# Side-chain replacements in a minibinder against a DUF600 family protein

The target is a bacterial protein of the DUF600 family, possibly a single domain of it.

Target sequence: MLHSDIIKIAVKNGWQVSITDSEDGFFFDFHRRTLGGLQFSFTAELTDGLIGTLVDEIISFVDALDPERYAGEWLEISGDLSPSRYFQAVTDMDDIRTRAWLLALDLSEIAEEGDKLLNFPWYRWN

The site combines an exposed β-strand edge with neighboring helices, and the binder is a 66-residue miniprotein.

Starting binder sequence: MSSKVIVYVDENGDAEVKAEDGSNIKIIKSKDRLIVKLEDESSITAIFAEKKDGRWHIFTFSRPKN

The predicted pose of the binder on its target:
């Protein structure tokens, strides 16, 4: 089943998964703890049961994540701004970007193996 | 899932945020960007929502307060 395969790959890559319904599919929230001990999550949508849509969303998130910008903003918001905490937060966010990239790569193997099956017009899981 | 917060966003990009548990909320908003700070007795959370290349990206950082 597609959802269970996604969860297995996510857990193998160190992510916990939450799933909620969306208009055209499902929102996947991927959760993990950062190297510096922060709780982090991001959201990506699986549309129409097509794994490629989820992979594209994760890659788009990876491309949009600017570690220095968001580290600074997080520390201003949380009140933790200092040079040492800044360097840790940048490292955390850079690692998160790498971990999300690796997750997308592993998930893409599902799309390659099942692309023809996923394009079958009446394919669906539950 | 941290604090219980409901965010409503209208077609003009205006956000309405409601915290169920008395959390302090601070909002930083611009055309394609929303940042929500949630702070309660146990944690500080920042939710980032940003639109880039026609896609919204939503992610969250949280830490305990001890």
């Amino acid at each position: 089943m597609l959802h269970s395969d996604i969860i297995k790959i996510a857990v193998k890559n160190g992510w916990q998964v939450s799933i909620t319904d969306s208009e055209d599919g499902f929102f996947f929230d991927f959760h993990r703890r950062t190297l510096g001990g922060l709780q982090f999550s991001f959201t990506a949508e699986l549309t129409d049961g097509l794994i490629g849509t989820l992979v594209d969303e994760i890659i788009s998130f990876v491309d949009a994540l600017d570690p220095e910008r968001y580290a600074g903003e997080w520390l201003e918001i949380s009140g933790d701004l200092s040079p040492s905490r800044y360097f840790q937060a940048v490292t955390d966010m850079d690692d998160i970007r790498t971990r999300a990239w690796l997750l997308a790569l592993d998930l893409s193997e599902i799309a390659e193996e099942g692309d023809k099956l996923l394009n079958f017009p009446w394919y669906r899981w539950n | 899932m941290s604090s219980k917060v409901i965010v409503y966003v209208d077609e003009n990009g205006d956000a309405e945020v409601k915290a169920e548990d008395g959390s302090n909320i601070k909002i930083i908003k611009s055309k394609d960007r929303l940042i929500v700070k949630l702070e309660d007795e146990s944690s500080i959370t920042a939710i980032f929502a940003e639109k880039k290349d026609g896609r919204w990206h939503i992610f969250t950082f949280s830490r305990p307060k001890n």

Binder strand 6 pairs through its backbone with target Gln39, Ser41 and Thr43, while strands 4 and 5 face the target helix bearing Arg69, Tyr70, Glu73, Trp74 and Ile77. All structures and binding effects here are computed estimates that experiments would have to confirm. Each mutant is compared with its parent, the best design up to that point.

## Leu38Val/Glu39Asp

What happens when two neighboring side chains on binder strand 4 are shortened?

The mutant is superior by the score and becomes the parent. Neither position keeps a steady contact with the target before or after, so the contacts do not explain the gain, and neither replacement can be credited alone.

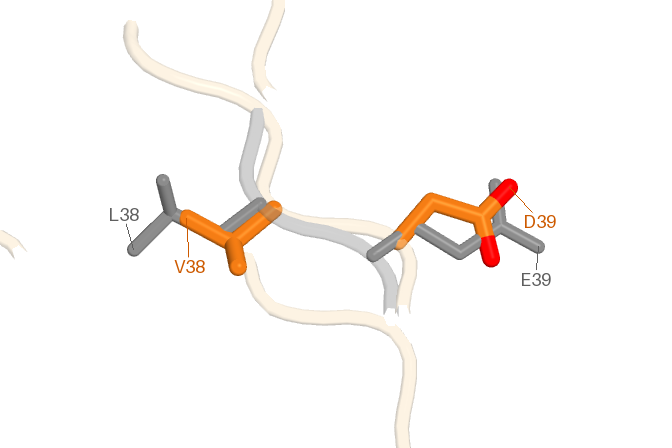
Leu38Val/Glu39Asp, with old side chains gray and new ones orange; target residues, blue in other close-ups, are too distant to appear. Each close-up shows one of several predicted models, with close polar atoms joined by dashes; only those that persist from model to model count as bonds in the text.

## Arg55Glu

How does a charge reversal on binder strand 6 fare?

It is inferior by the score, and the parent stays. Binder Arg55 hydrogen-bonds to the backbone of target Asp56 and rests against target Ser60. Glutamate makes only a hydrogen bond to that serine, and binder Arg63 loses touch with target Leu38. A negative charge may sit poorly near the target's acidic Asp56 and Glu57.

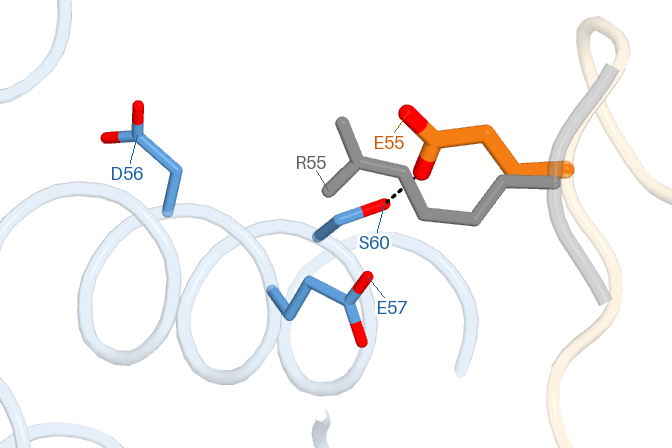
Arg55Glu beside target Asp56, Glu57 and Ser60.

## Arg63Tyr

What does tyrosine do in place of the arginine at the other end of strand 6?

The score is essentially unchanged, so arginine is kept. Binder Arg63 lies against target Leu38 and Trp74, hydrogen-bonds to the Ser78 backbone and forms a salt bridge with Asp80. Tyrosine retains the packing, adds target Gly37, Ala89 and Asp92, and hydrogen-bonds to Asp92. One polar attachment seems able to stand in for another.

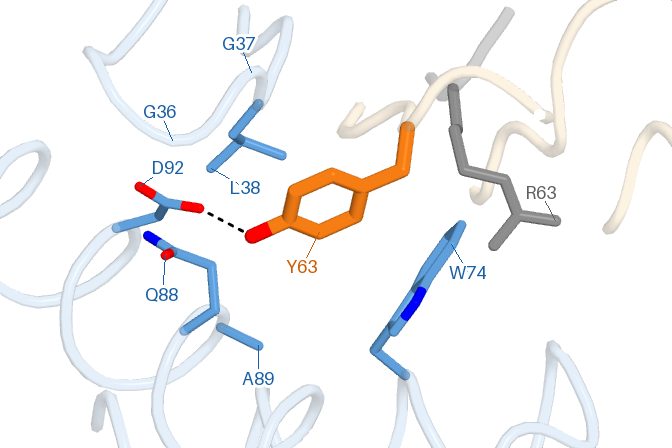
Arg63Tyr among target residues including Gly37, Leu38, Trp74, Ala89 and Asp92.

## Thr45Leu/Phe48Asn

What follows when strand 5 gains a leucine and trades an aromatic ring for an amide?

By the score, this mutant is far inferior, and it is dropped. Binder Phe48 lies across target Tyr70, Glu73 and Ile77, whereas asparagine finds no lasting partner. Binder Thr45 only grazes target Trp74, and leucine loses even that. Removing the ring from the helix is the likelier cause, although the replacements are not tested separately.

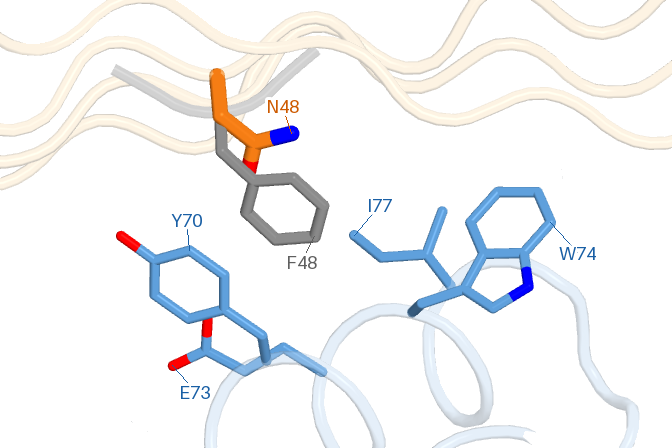
Phe48Asn facing target Tyr70, Glu73, Trp74 and Ile77.

## Thr60Ser

Does removing a methyl group from the pairing strand matter?

Serine proves superior by the score and is carried forward. Both residues make the same backbone hydrogen bond with target Ser41, so the contacts offer no explanation. A smaller side chain may simply fit more easily beside the target strand.

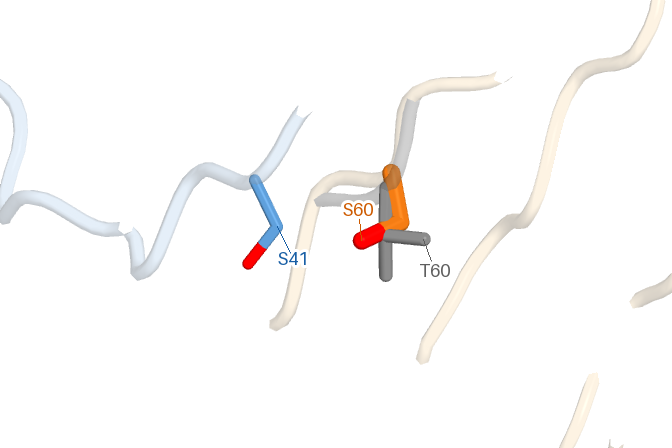
Thr60Ser opposite target Ser41.

## Arg33Met/Phe59Trp

How does the binder respond to losing a charge on strand 4 and enlarging a ring on strand 6?

The pair is inferior by the score and is not kept. Binder Met33 touches target Glu73 but cannot reproduce arginine's salt bridge to it. Binder Phe59 nestles among target Phe40, Phe42, Phe61, Leu65 and Tyr70, and tryptophan keeps all but Leu65. Binder Phe48 also loses contact with target Tyr70 and Ile77. The missing charge, the added bulk or both could be responsible.

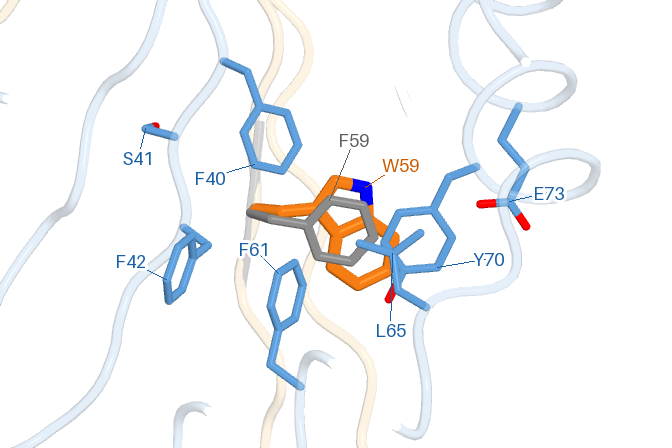
Phe59Trp amid target residues including Phe40, Phe42, Phe61, Leu65 and Tyr70.

## Arg63Asn

What is the effect of a short, neutral amide at binder position 63?

The score rates it inferior, so arginine remains. Asparagine still meets target Leu38 and Trp74 but loses the bonds to the target's Ser78 backbone and Asp80. Unlike tyrosine, it gains no polar partner in return, probably because it is too short.

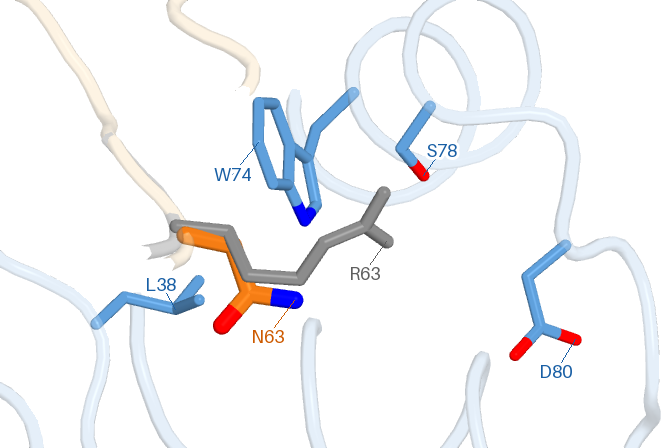
Arg63Asn with target Leu38, Trp74, Ser78 and Asp80.

## Ser60Tyr

What if the binder's new serine gives way to a large aromatic residue?

This mutant is inferior by the score, and serine stays. Tyrosine preserves the backbone hydrogen bond with target Ser41 and adds packing against that residue. More contact is not necessarily an advantage: together with the threonine result, this suggests that the position prefers a small side chain.

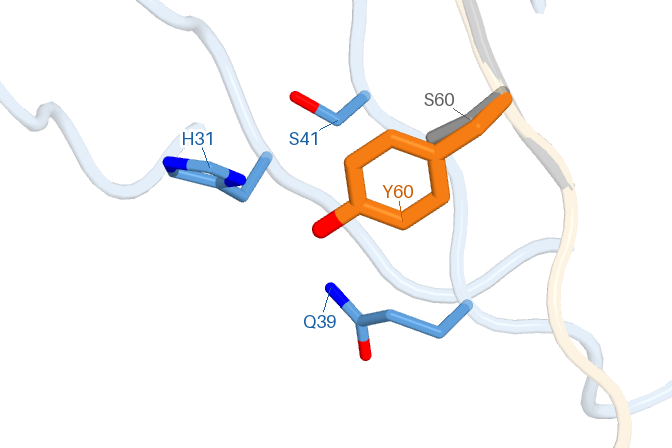
Ser60Tyr near target His31, Gln39 and Ser41.

## Glu50Tyr/Ser62Leu

How do bulkier, less polar residues on strands 5 and 6 fare together?

They are far inferior by the score, and neither is retained. Binder Glu50 forms a salt bridge with target Arg69 and a hydrogen bond with Tyr70. Tyrosine instead leans on both and on target Glu73, to which it hydrogen-bonds. Binder Leu62 keeps the backbone bond to target Gln39 and adds packing there.

Elsewhere, binder Ala46 and Phe48 lose target Ile77, and binder Arg63 loses its bond to target Ser78, although binder Lys52 and Arg55 gain polar contacts. The interface may shift unfavorably, but the cost cannot be assigned to one replacement.

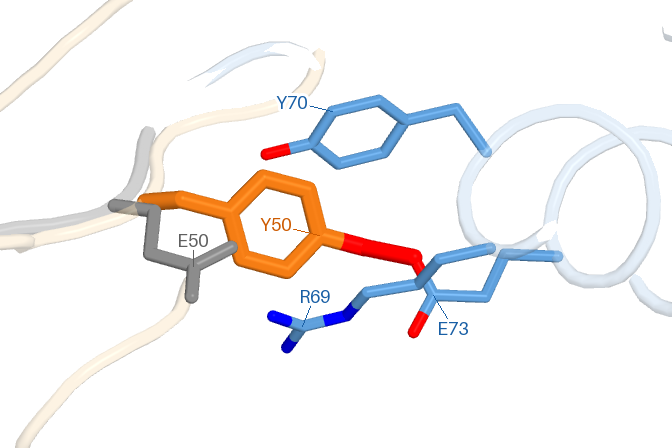
Glu50Tyr against target Arg69, Tyr70 and Glu73.

## Ser62Tyr

What happens when binder position 62 alone is enlarged?

Tyrosine is inferior to serine by the score and is set aside. The backbone bond to target Gln39 persists, and the new residue also presses against that glutamine. Among other shifts, binder Phe48 loses target Tyr70 and binder Arg63 loses target Leu38. Bulk here may disturb packing elsewhere, which would also fit the leucine-containing mutant.

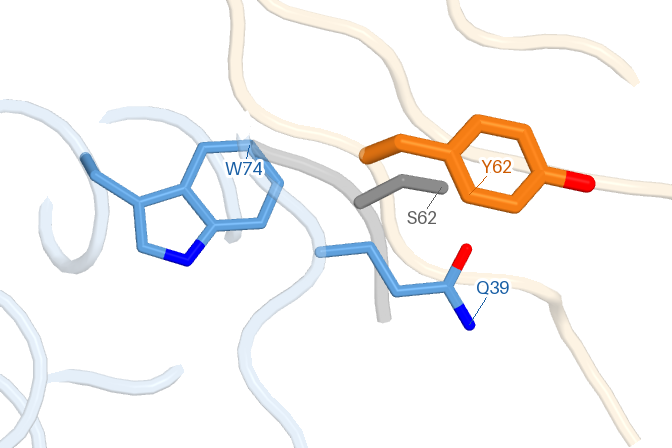
Ser62Tyr with target Gln39 and Trp74.

## Arg33Trp

How does an indole ring compare with arginine on strand 4?

By the score it is inferior by a wide margin, leaving the parent in place. Binder Arg33 forms a salt bridge with target Glu73, despite the nearby positive charge of target Arg69. Tryptophan makes no steady contact. Since the methionine-containing mutant also loses this bridge, the attraction plausibly outweighs the repulsion.

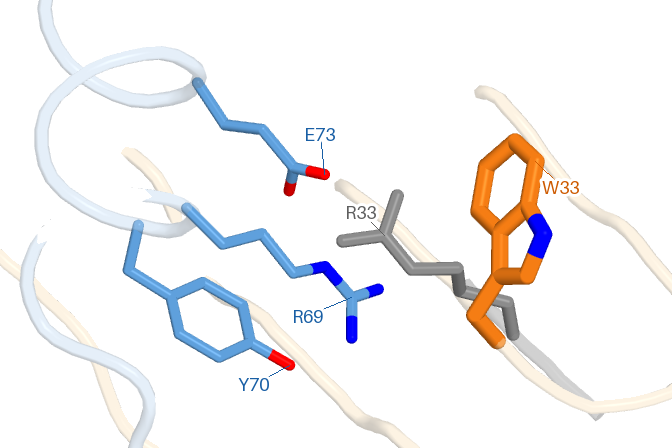
Arg33Trp near target Arg69, Tyr70 and Glu73.

## Phe59Glu

What does a carboxylate do at binder position 59?

The result is far inferior by the score and is discarded. Phenylalanine occupies the hydrophobic pocket formed by target Phe40, Phe42, Phe61, Leu65 and Tyr70. The glutamate mutant cannot be placed reliably on the target, so its contacts are unknown. Burying a charge among these side chains would be expected to weaken binding severely.

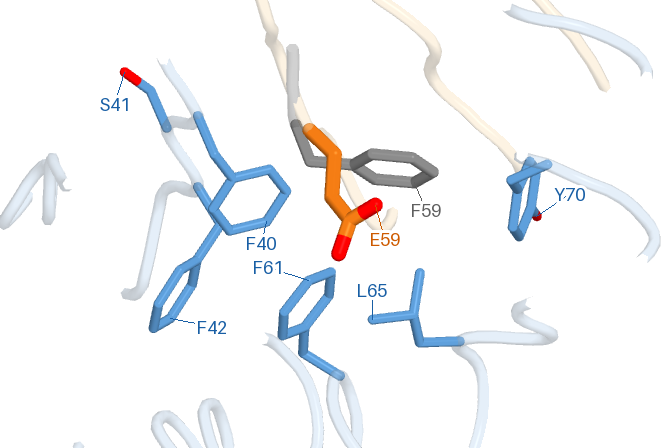
Phe59Glu laid onto the parent's pose, with target residues including Phe40, Phe42, Phe61, Leu65 and Tyr70.

## Phe61Gly/Arg63Pro

What comes of placing glycine and proline in strand 6?

The score marks the mutant as far inferior, and the parent stands. Binder Phe61 sits against target Phe40, Trp74 and Met93, while glycine merely brushes the surface. Proline contacts target Leu38 and Trp74 but lacks arginine's polar bonds. Both new residues also tend to destabilize β-strands, so either could contribute.

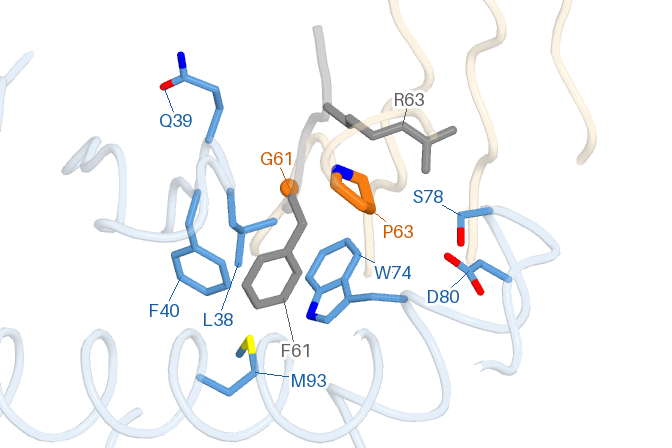
Phe61Gly/Arg63Pro with target residues including Leu38, Phe40, Trp74, Asp80 and Met93.

## Arg63Ile

How does a branched hydrophobic residue perform at binder position 63?

Isoleucine is far inferior by the score and is not adopted. Like asparagine, it keeps the packing with target Leu38 and Trp74 but forfeits the bonds to Ser78 and Asp80, while binder Ile44 loses contact with target Ser78. Packing alone appears insufficient, though the contacts do not explain why the penalty exceeds asparagine's.

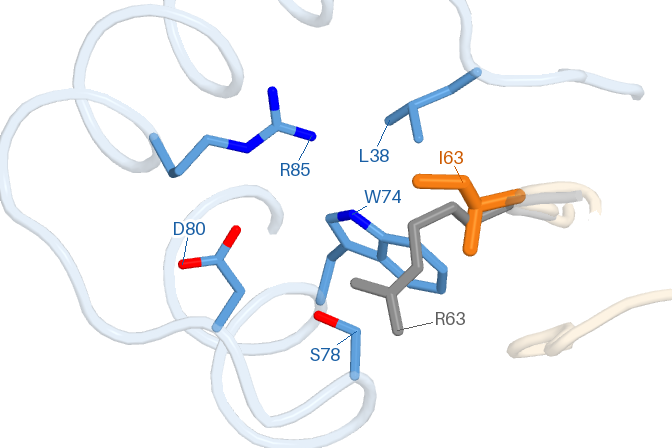
Arg63Ile with target Leu38, Trp74, Ser78, Asp80 and Arg85.

## Glu11Lys/Ser60Thr

What results from reversing a charge in a binder loop while restoring threonine at position 60?

This combination is inferior by the score and goes no further. Binder residue 11 has no steady target contact in either form, and the backbone bond to target Ser41 is unchanged. The outcome agrees with the earlier preference for serine, although the lysine may also play a part.

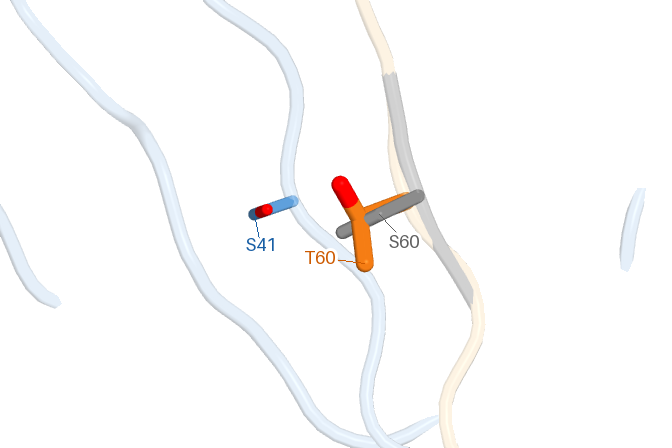
Ser60Thr opposite target Ser41.

## Glu50Asp

What happens when the acidic side chain at binder position 50 is shortened by one carbon?

Aspartate is superior by the score, and this mutant becomes the parent. It gives up the salt bridge with target Arg69, keeps the hydrogen bond to Tyr70 and now also rests against that tyrosine. A close fit to target Tyr70 may be worth more than the ion pair.

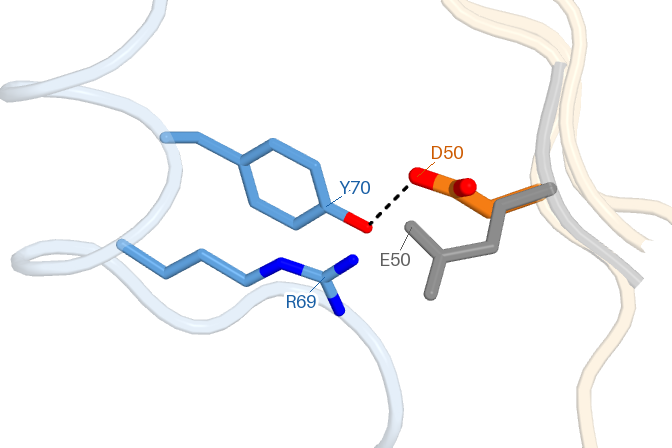
Glu50Asp beside target Arg69 and Tyr70.

## Lys52His

Does exchanging lysine for histidine on strand 5 make a difference?

The two are about level by the score, so lysine stays. Each lies against target Ala64, suggesting that this contact does not depend on lysine's full positive charge.

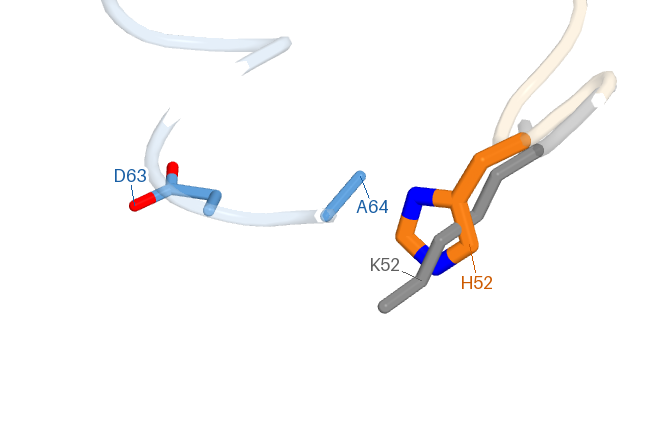
Lys52His beside target Asp63 and Ala64.

## The resulting design

The best design combines Leu38Val/Glu39Asp/Glu50Asp/Thr60Ser. It is far superior to the starting binder by the score, and its interface is predicted with confidence.

Final binder sequence: MSSKVIVYVDENGDAEVKAEDGSNIKIIKSKDRLIVKVDDESSITAIFADKKDGRWHIFSFSRPKN

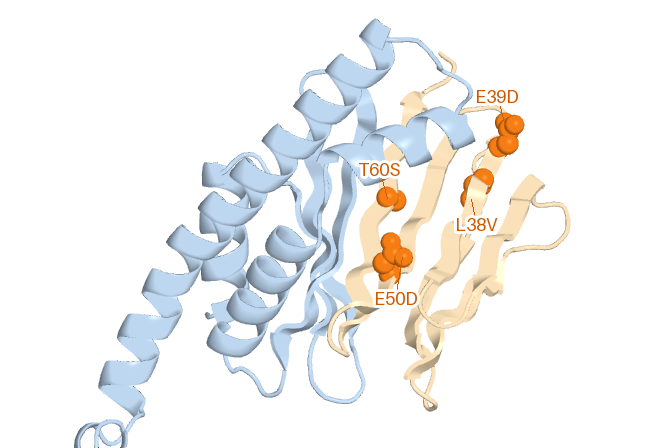
The final complex, with the target pale blue, the binder pale orange and side chains that differ from the start shown as orange spheres.

## What this target wants from a binder

The predictions favor a strand whose positions 58, 60 and 62 pair with the backbone of target Thr43, Ser41 and Gln39. Aromatic side chains appear to carry the core: binder Phe59 in the hydrophobic pocket, binder Phe61 against target Phe40, Trp74 and Met93, and binder Phe48 across the helix. The evidence for the latter two comes only from paired replacements.

Around that core, the predictions favor arginine at binder position 33 for target Glu73, and aspartate at binder position 50 for target Tyr70. Binder position 63 suits a long residue that both packs and reaches a polar partner, as arginine and tyrosine do. Position 52 accepts lysine or histidine, and binder Val38 and Asp39 are favored as a pair, for reasons the contacts do not reveal.

For predicted binding, the binder changes to avoid are a negative charge at 55 or 59, loss of the core aromatic rings or of the salt bridge at 33, a short or purely hydrophobic residue at 63, and side chains bulkier than serine at 60 or 62.